# A helical minibinder against a CdiI immunity protein domain

The starting design is a minibinder of 73 residues that lays its third helix against the target, with support from its second helix and the loop between them. The target is a CdiI immunity protein domain-containing protein from Pseudomonadota, and the sequence here may be just one domain of it.

Target: MFFDEFDAFLDDLNNNPVTDEWYMSNFVDEHIKVLESYEAFNILKQFITYMIEKYDENSEYEIVEALRYLKLQSNTSEQFYSDEQKGKILELYQQEHSKMSLPEIL

Starting design: MEELRREIKETIEEKIEEEGLSPELKKEGRELGEQILEVLIVAAERGTLTEFWKEAALKRFGAALKKIKEENQ

Here is the predicted structure of the unmutated complex.
Amino acid sequence: MFFDEFDAFLDDLNNNPVTDEWYMSNFVDEHIKVLESYEAFNILKQFITYMIEKYDENSEYEIVEALRYLKLQSNTSEQFYSDEQKGKILELYQQEHSKMSLPEIL
Amino acid sequence: MEELRREIKETIEEKIEEEGLSPELKKEGRELGEQILEVLIVAAERGTLTEFWKEAALKRFGAALKKIKEENQ
């Protein structure tokens, strides 16, 4: 299940912070790019709730990148969040990478 | 490359000093910092390092220092 794998991925990073430069692209290749577009869209909607409820400042980079690739994989023009959810995400995700990336994703 | 290495080393030392670790724990922090520095420098030599990834890695280093301090109180 995607969320179990993503939780384990983030937990491993928090316990073993020394990685190579491909750790995030490997996760994306193994768990996101293998999804059918409809699967990615369903997960994308659930991921919005996840981002708000499971916010972790030390994983903010990885969370935003996972959101980016889920949206790309969904190949959708449909909106996948409410205005309230968008507001909460923008309030929580304030790191520079997030501020540069979220306007392009959301 | 020598400027990037110096910059990252300075950031690592700043985070270690900011955390207020004991001298023994500073040794652990520096050992971890050297591992992270080497990964970032190798990525830079390969042309795969991005500014945002560098920042994320250093932030996670800071979190690891806090964990070291908390586990050895």

Along binder helix 3, F52 rests on target Y61 and M100, W53 lies against target D20, E21 and Y23, and R60 forms a salt bridge with target E62. Farther on, binder A64 meets target P17, as does L32 from binder helix 2. All structures and binding changes here are computed predictions, and none has been confirmed by measurement.

Each step makes replacements in the binder's parent sequence, the best design up to that point.

## The middle of helix 3

The first step is R46T+R60L. Binder R46 only grazes target E21, whereas R60 pairs with target E62, hydrogen-bonds to N14 and rests on L13. Following R46T+R60L, the complex shows greatly impaired predicted binding, and the parent sequence stands. The variant cannot be placed reliably on the target. Leucine can supply neither polar interaction of the arginine, a plausible cause, although R46T may contribute.

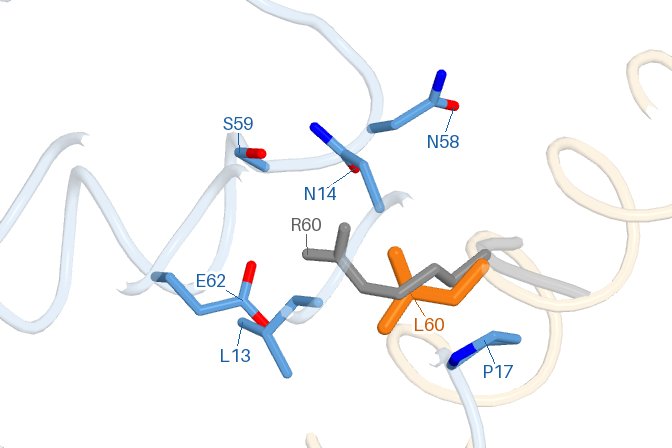
R60L is laid onto the earlier design's pose near target L13, N14 and E62, with the old side chain gray, the new one orange and target residues blue. Only one of the repeated predictions is pictured each time, with dashes for its possible hydrogen bonds; the text follows the consensus of the predictions, so the two can differ.

W53I exchanges the binder's indole ring, which lies against target D20, E21 and Y23, for a branched aliphatic group. With this replacement, affinity is expected to fall sharply, and it is not kept. No dependable bound arrangement emerges. Isoleucine probably lacks the reach and flat surface needed to cover this stretch of the target.

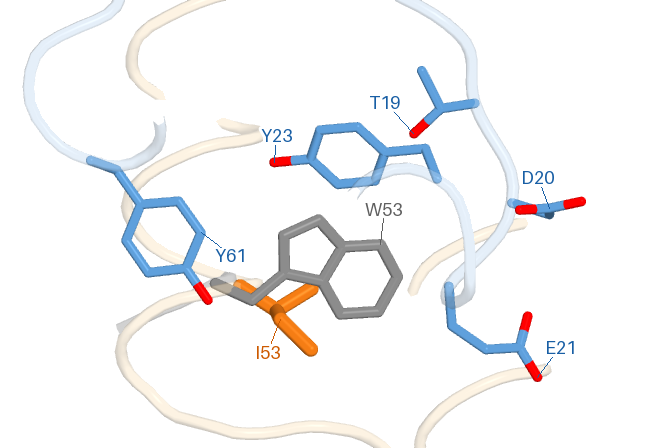
W53I is laid onto the earlier design's pose beside target D20, E21, Y23 and Y61.

## Helix 2 and the facing target loop

V39I+A43I enlarges binder V39, which brushes target V18 and T19, and binder A43, which has no lasting contact. The pair is predicted to be strongly unfavorable for binding and is dropped. The binder's position becomes uncertain. Extra bulk may crowd the target loop or disturb the binder's own packing, but neither replacement is tested alone.

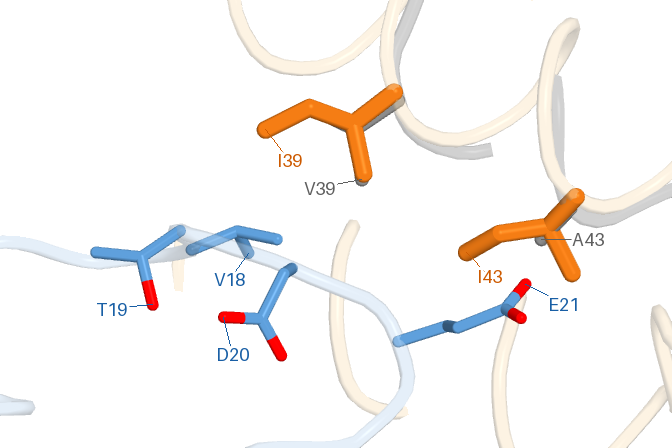
V39I+A43I is shown with target V18, T19, D20 and E21.

I36V+R46E alters binder residues in slight contact with target V18 and E21, respectively. This variant gives a large loss of predicted affinity and is set aside. It yields no trustworthy complex. A glutamate near target E21 could be repelled, and the smaller valine could loosen the binder's core.

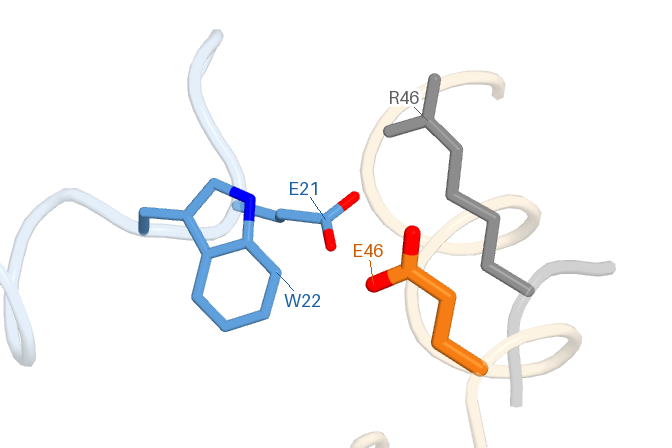
R46E is shown with target E21 and W22.

In L32Q+Q35Y, the binder's original leucine rests on target P17, and its glutamine skims target V18. It seems from the prediction that this pair, placed in the parent sequence, is highly unfavorable to binding, so it is discarded. There are no reliable new contacts to inspect. Glutamine may cover the proline ring less well than leucine, or the tyrosine may be hard to accommodate.

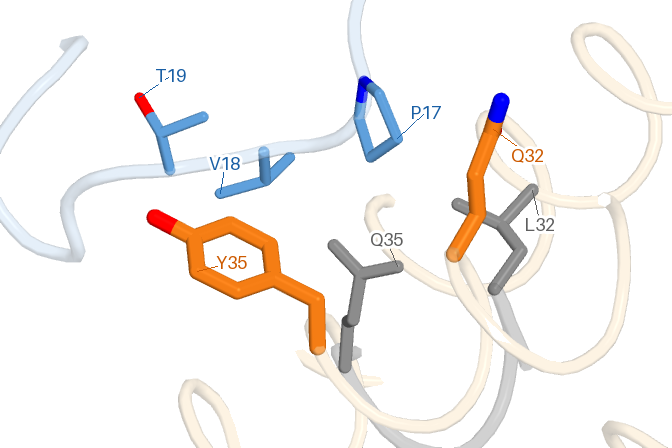
L32Q+Q35Y is shown with target P17, V18 and T19.

## The binding face of helix 3

Binder E55 has no stable contact with the target. Consider E55F, which tends to improve modelled binding. The new ring lies against target Y61 and H97, and binder F52 gains contact with target E62. Phenylalanine probably helps by burying surface against the target's rings, and removing a negative charge may also suit this acidic target. E55F enters the parent sequence.

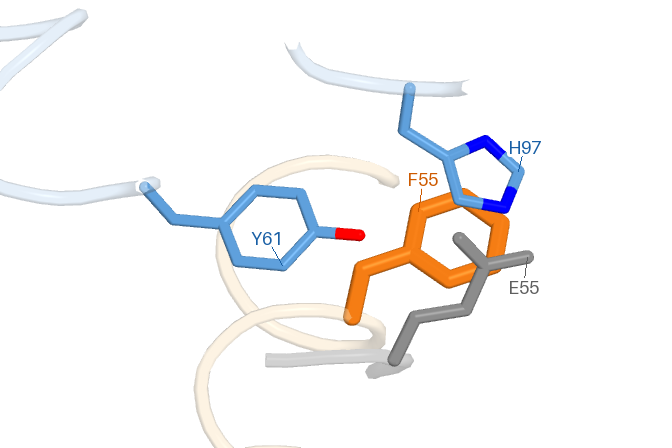
E55F is shown with target Y61 and H97.

R60A truncates the binder arginine, which now touches target L13, hydrogen-bonds to N14 and S59, and pairs with E62. Following R60A, the modelled complex shows severely impaired binding, and the arginine stays. No convincing docked structure remains. This single replacement points to position 60 as an anchor, presumably because a long, positive side chain can reach target E62 and nearby polar groups.

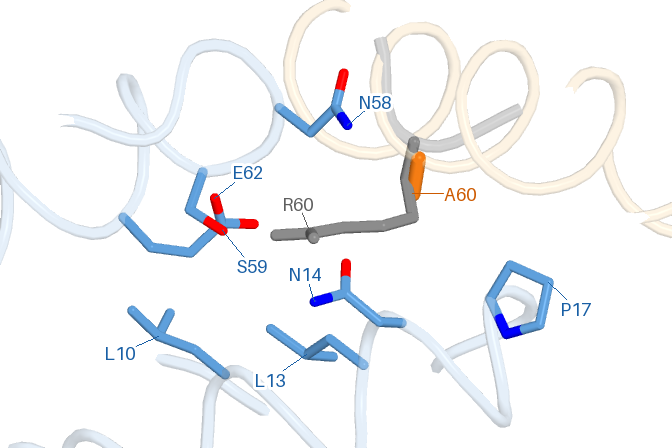
R60A is laid onto the earlier design's pose near target L13, N14, S59 and E62.

F52D+R60K changes that same arginine together with binder F52, which sits among target Y23, M24, Y61, E62 and E65. With both in place, predicted affinity decreases steeply, and the pair is rejected. The binder finds no well-defined position. Lysine preserves the positive charge, whereas aspartate removes a ring and brings a negative charge near target glutamates. F52D is thus the likelier cause, though this step cannot separate them.

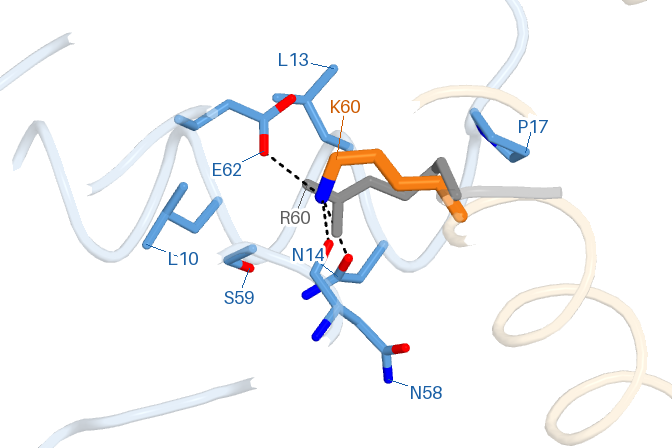
R60K is shown with target L13, N14, S59 and E62.

A57V+A64L enlarges two binder alanines: A57 has no persistent target partner, and A64 touches target P17. The combination is computed to be very unfavorable for binding and is not carried forward. With the complex unresolved, contacts offer no explanation. Valine is less comfortable in a helix than alanine and might strain the fold, but either replacement could be involved.

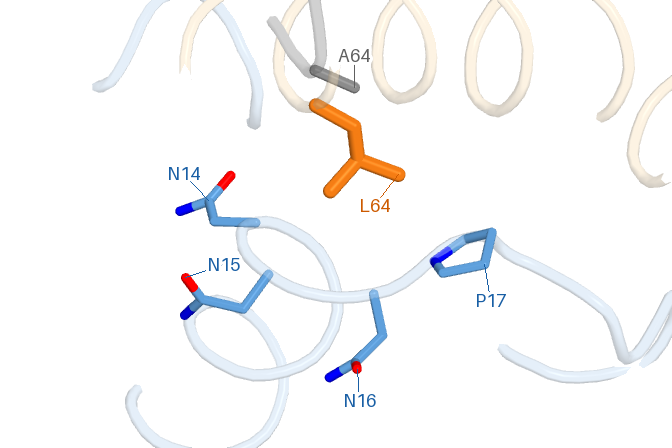
A64L is shown with target N14, N15, N16 and P17.

The next step is K59R+A63S. Binder K59 forms a salt bridge with target E57 and lies along N58 and Y61, while binder A63 touches target N58. The variant gives a loss of predicted affinity, leaving the parent sequence unchanged. Binder S63 hydrogen-bonds to target N58, but R59 loses the salt bridge and only brushes target E57, N58 and Q95. Binder Q35 and V39 gain contacts along target V18 to D20, while F52 parts from target Y23, M24 and E62. The gains apparently fail to repay the lost ion pair and packing.

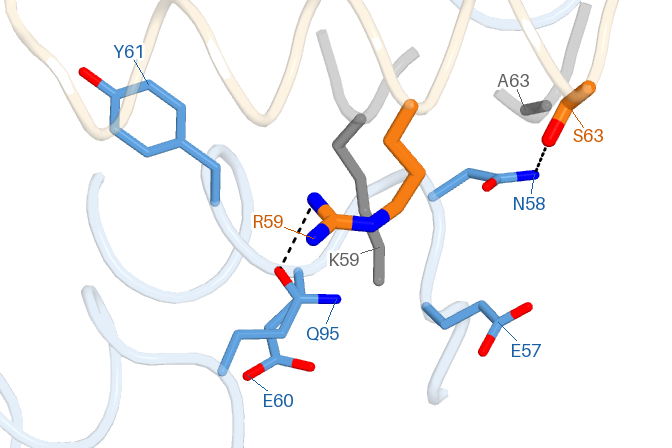
K59R+A63S is shown with target E57, N58, Y61 and Q95.

## The aromatic patch around binder position 55

W53F+F55Y changes two binder rings. W53 lies on target D20, E21 and Y23 and now hydrogen-bonds to T19, while F55 meets target Y61 and H97. In the parent sequence, the pair seems strongly unfavorable to predicted binding and is not retained. No credible bound structure results. Phenylalanine is smaller than tryptophan and lacks its hydrogen-bond donor, which may account for the loss, though W53F is not isolated here.

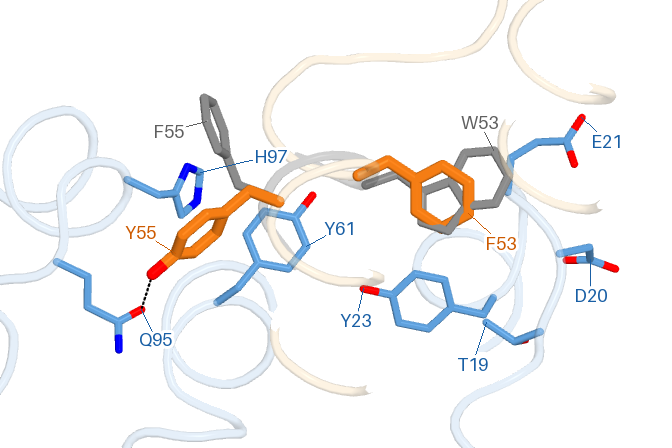
W53F+F55Y is shown with target T19, D20, E21, Y23, Y61 and H97.

Binder K9, on helix 1, has no regular target contact, and F55 rests on target Y61 and H97. Consider K9R+F55Y, which tends to leave computed binding about where it is. Binder R9 stays out of the interface, Y55 keeps the same partners, and binder E51 gains contact with target K99. The added hydroxyl appears tolerated, which casts more suspicion on W53F in the preceding step. The parent sequence keeps K9 and F55.

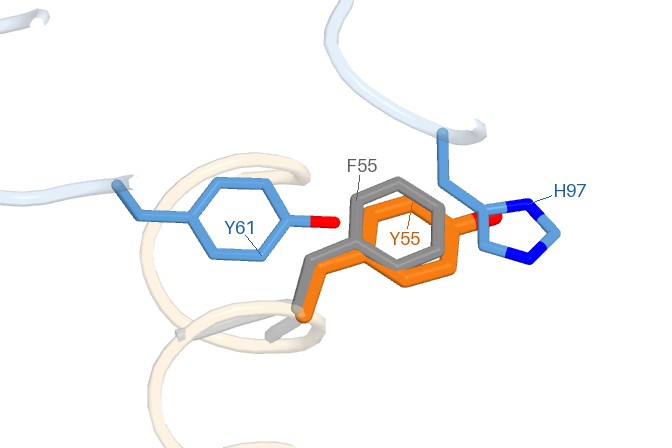
F55Y is shown with target Y61 and H97.

L32R+F55M replaces binder L32, now only grazing target V18, and the ring that meets target Y61 and H97. Following these replacements, predicted binding is much impaired, and neither is kept. The binder cannot be located with any certainty. Methionine may be a poor substitute for a flat ring. Alternatively, position 32 may need a nonpolar residue, which would also fit the result of L32Q+Q35Y.

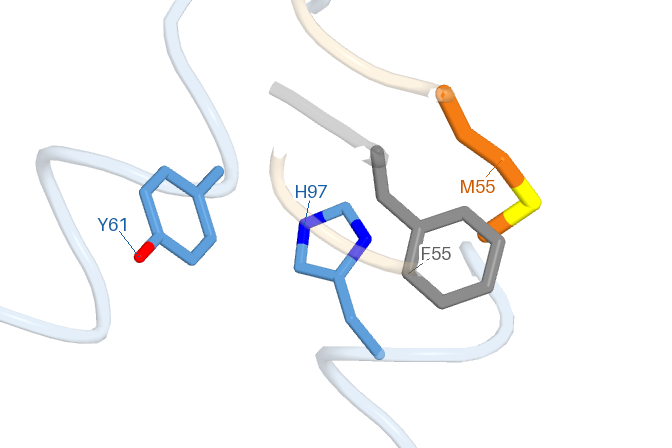
F55M is shown with target Y61 and H97.

## The two ends of the helix 3 footprint

R60K+A64L combines replacements previously tried with other partners. Binder R60 engages target L13, N14, S59 and E62, and A64 touches target P17. With this combination, affinity is expected to increase, and both enter the parent sequence. Binder K60 keeps the salt bridge to target E62 and hydrogen-bonds to the backbone of N58, while L64 spreads over target N15, N16 and P17.

The binder also shifts: its I36 reaches target P17, its V39 meets target T19 and D20, and its F52 leaves target Y23, M24 and Y61. Fuller coverage of the loop with the ion pair preserved is a likely reason for the gain, though neither replacement can be credited alone. Both appeared earlier in losing pairs, so a pair's outcome need not hold for each member.

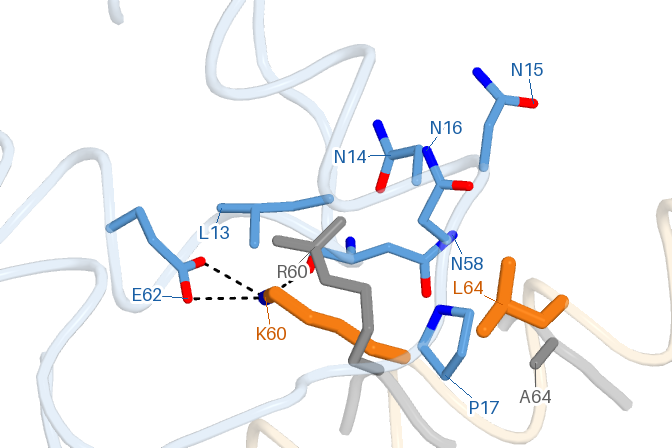
R60K+A64L is shown with target N15, N16, P17, N58 and E62.

F52D now comes alone, with the binder's ring resting on target E96, H97 and M100. It is predicted to be strongly unfavorable for binding, and F52 stays. The variant has no dependable placement. Aspartate probably gives up nonpolar packing and is repelled by target E96. This supports the suspicion that F52D was behind the loss with F52D+R60K.

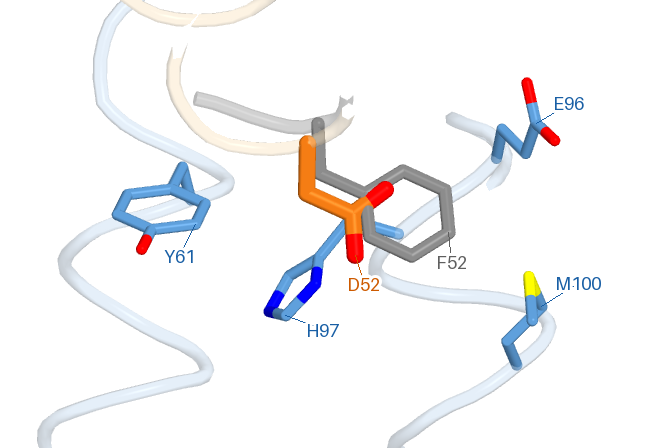
F52D is shown with target Y61, E96, H97 and M100.

## Positions outside the contact surface

E19V+V42N changes binder E19 on helix 1 and V42 on helix 2, neither in sustained contact with the target. The variant gives a large gain in predicted affinity and becomes the parent sequence. Neither new residue makes a lasting contact either, so the contacts do not explain the result. An effect on helix packing or overall charge is possible, and the share of each replacement is unknown.

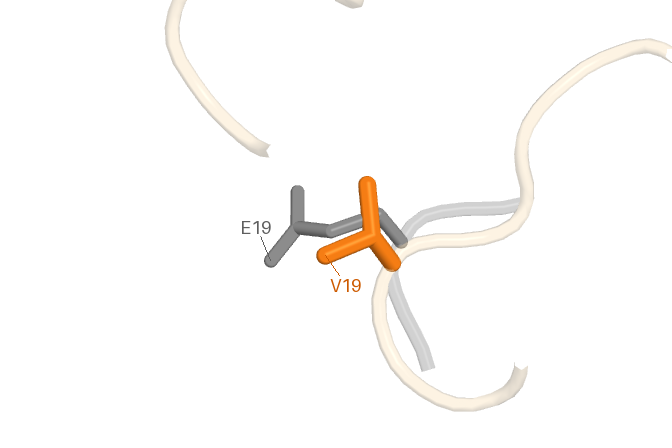
E19V is shown with no target residue close enough to be drawn.

## The whole interface

The best design overall carries E19V+V42N+E55F+R60K+A64L. Its predicted binding is far better than that of the starting design, and its interface is modelled with confidence.

Final design: MEELRREIKETIEEKIEEVGLSPELKKEGRELGEQILEVLINAAERGTLTEFWKFAALKKFGALLKKIKEENQ

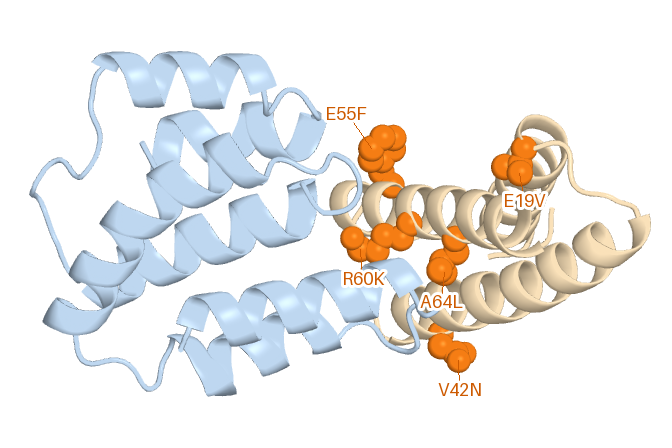
The final complex is shown with the target pale blue, the binder pale orange and the side chains that differ from the start as orange spheres.

The predictions favor a binder with aromatic side chains early in helix 3. Phenylalanine at 52 covers target E96, H97 and M100. Tryptophan at 53 spans target D20, E21, Y23 and Y61 and hydrogen-bonds to Y23. At 55, phenylalanine is preferred to glutamate, and tyrosine appears comparable. That ring first meets target Y61 and H97, and lies on Q95 in the final complex.

Farther along, the predictions favor positive side chains facing target acids, with binder K59 at target E57 and binder K60 at target E62, the latter lysine accompanied by binder L64 over target N15 to P17. Binder L32, Q35, I36 and V39 line the target loop from P17 to D20, while binder R46 and T48 make polar contacts with target E21. Binder V19 and N42 are favored as a pair, for reasons the contacts leave open.

The clearest things to avoid, by prediction, are aspartate at binder position 52, a smaller side chain at 53 and loss of the long, positive side chain at 60. Polar residues at 32, added bulk at 39, 43 or 57, removal of the positive charge at 46, and K59R+A63S also look unfavorable, although that evidence comes only from paired replacements.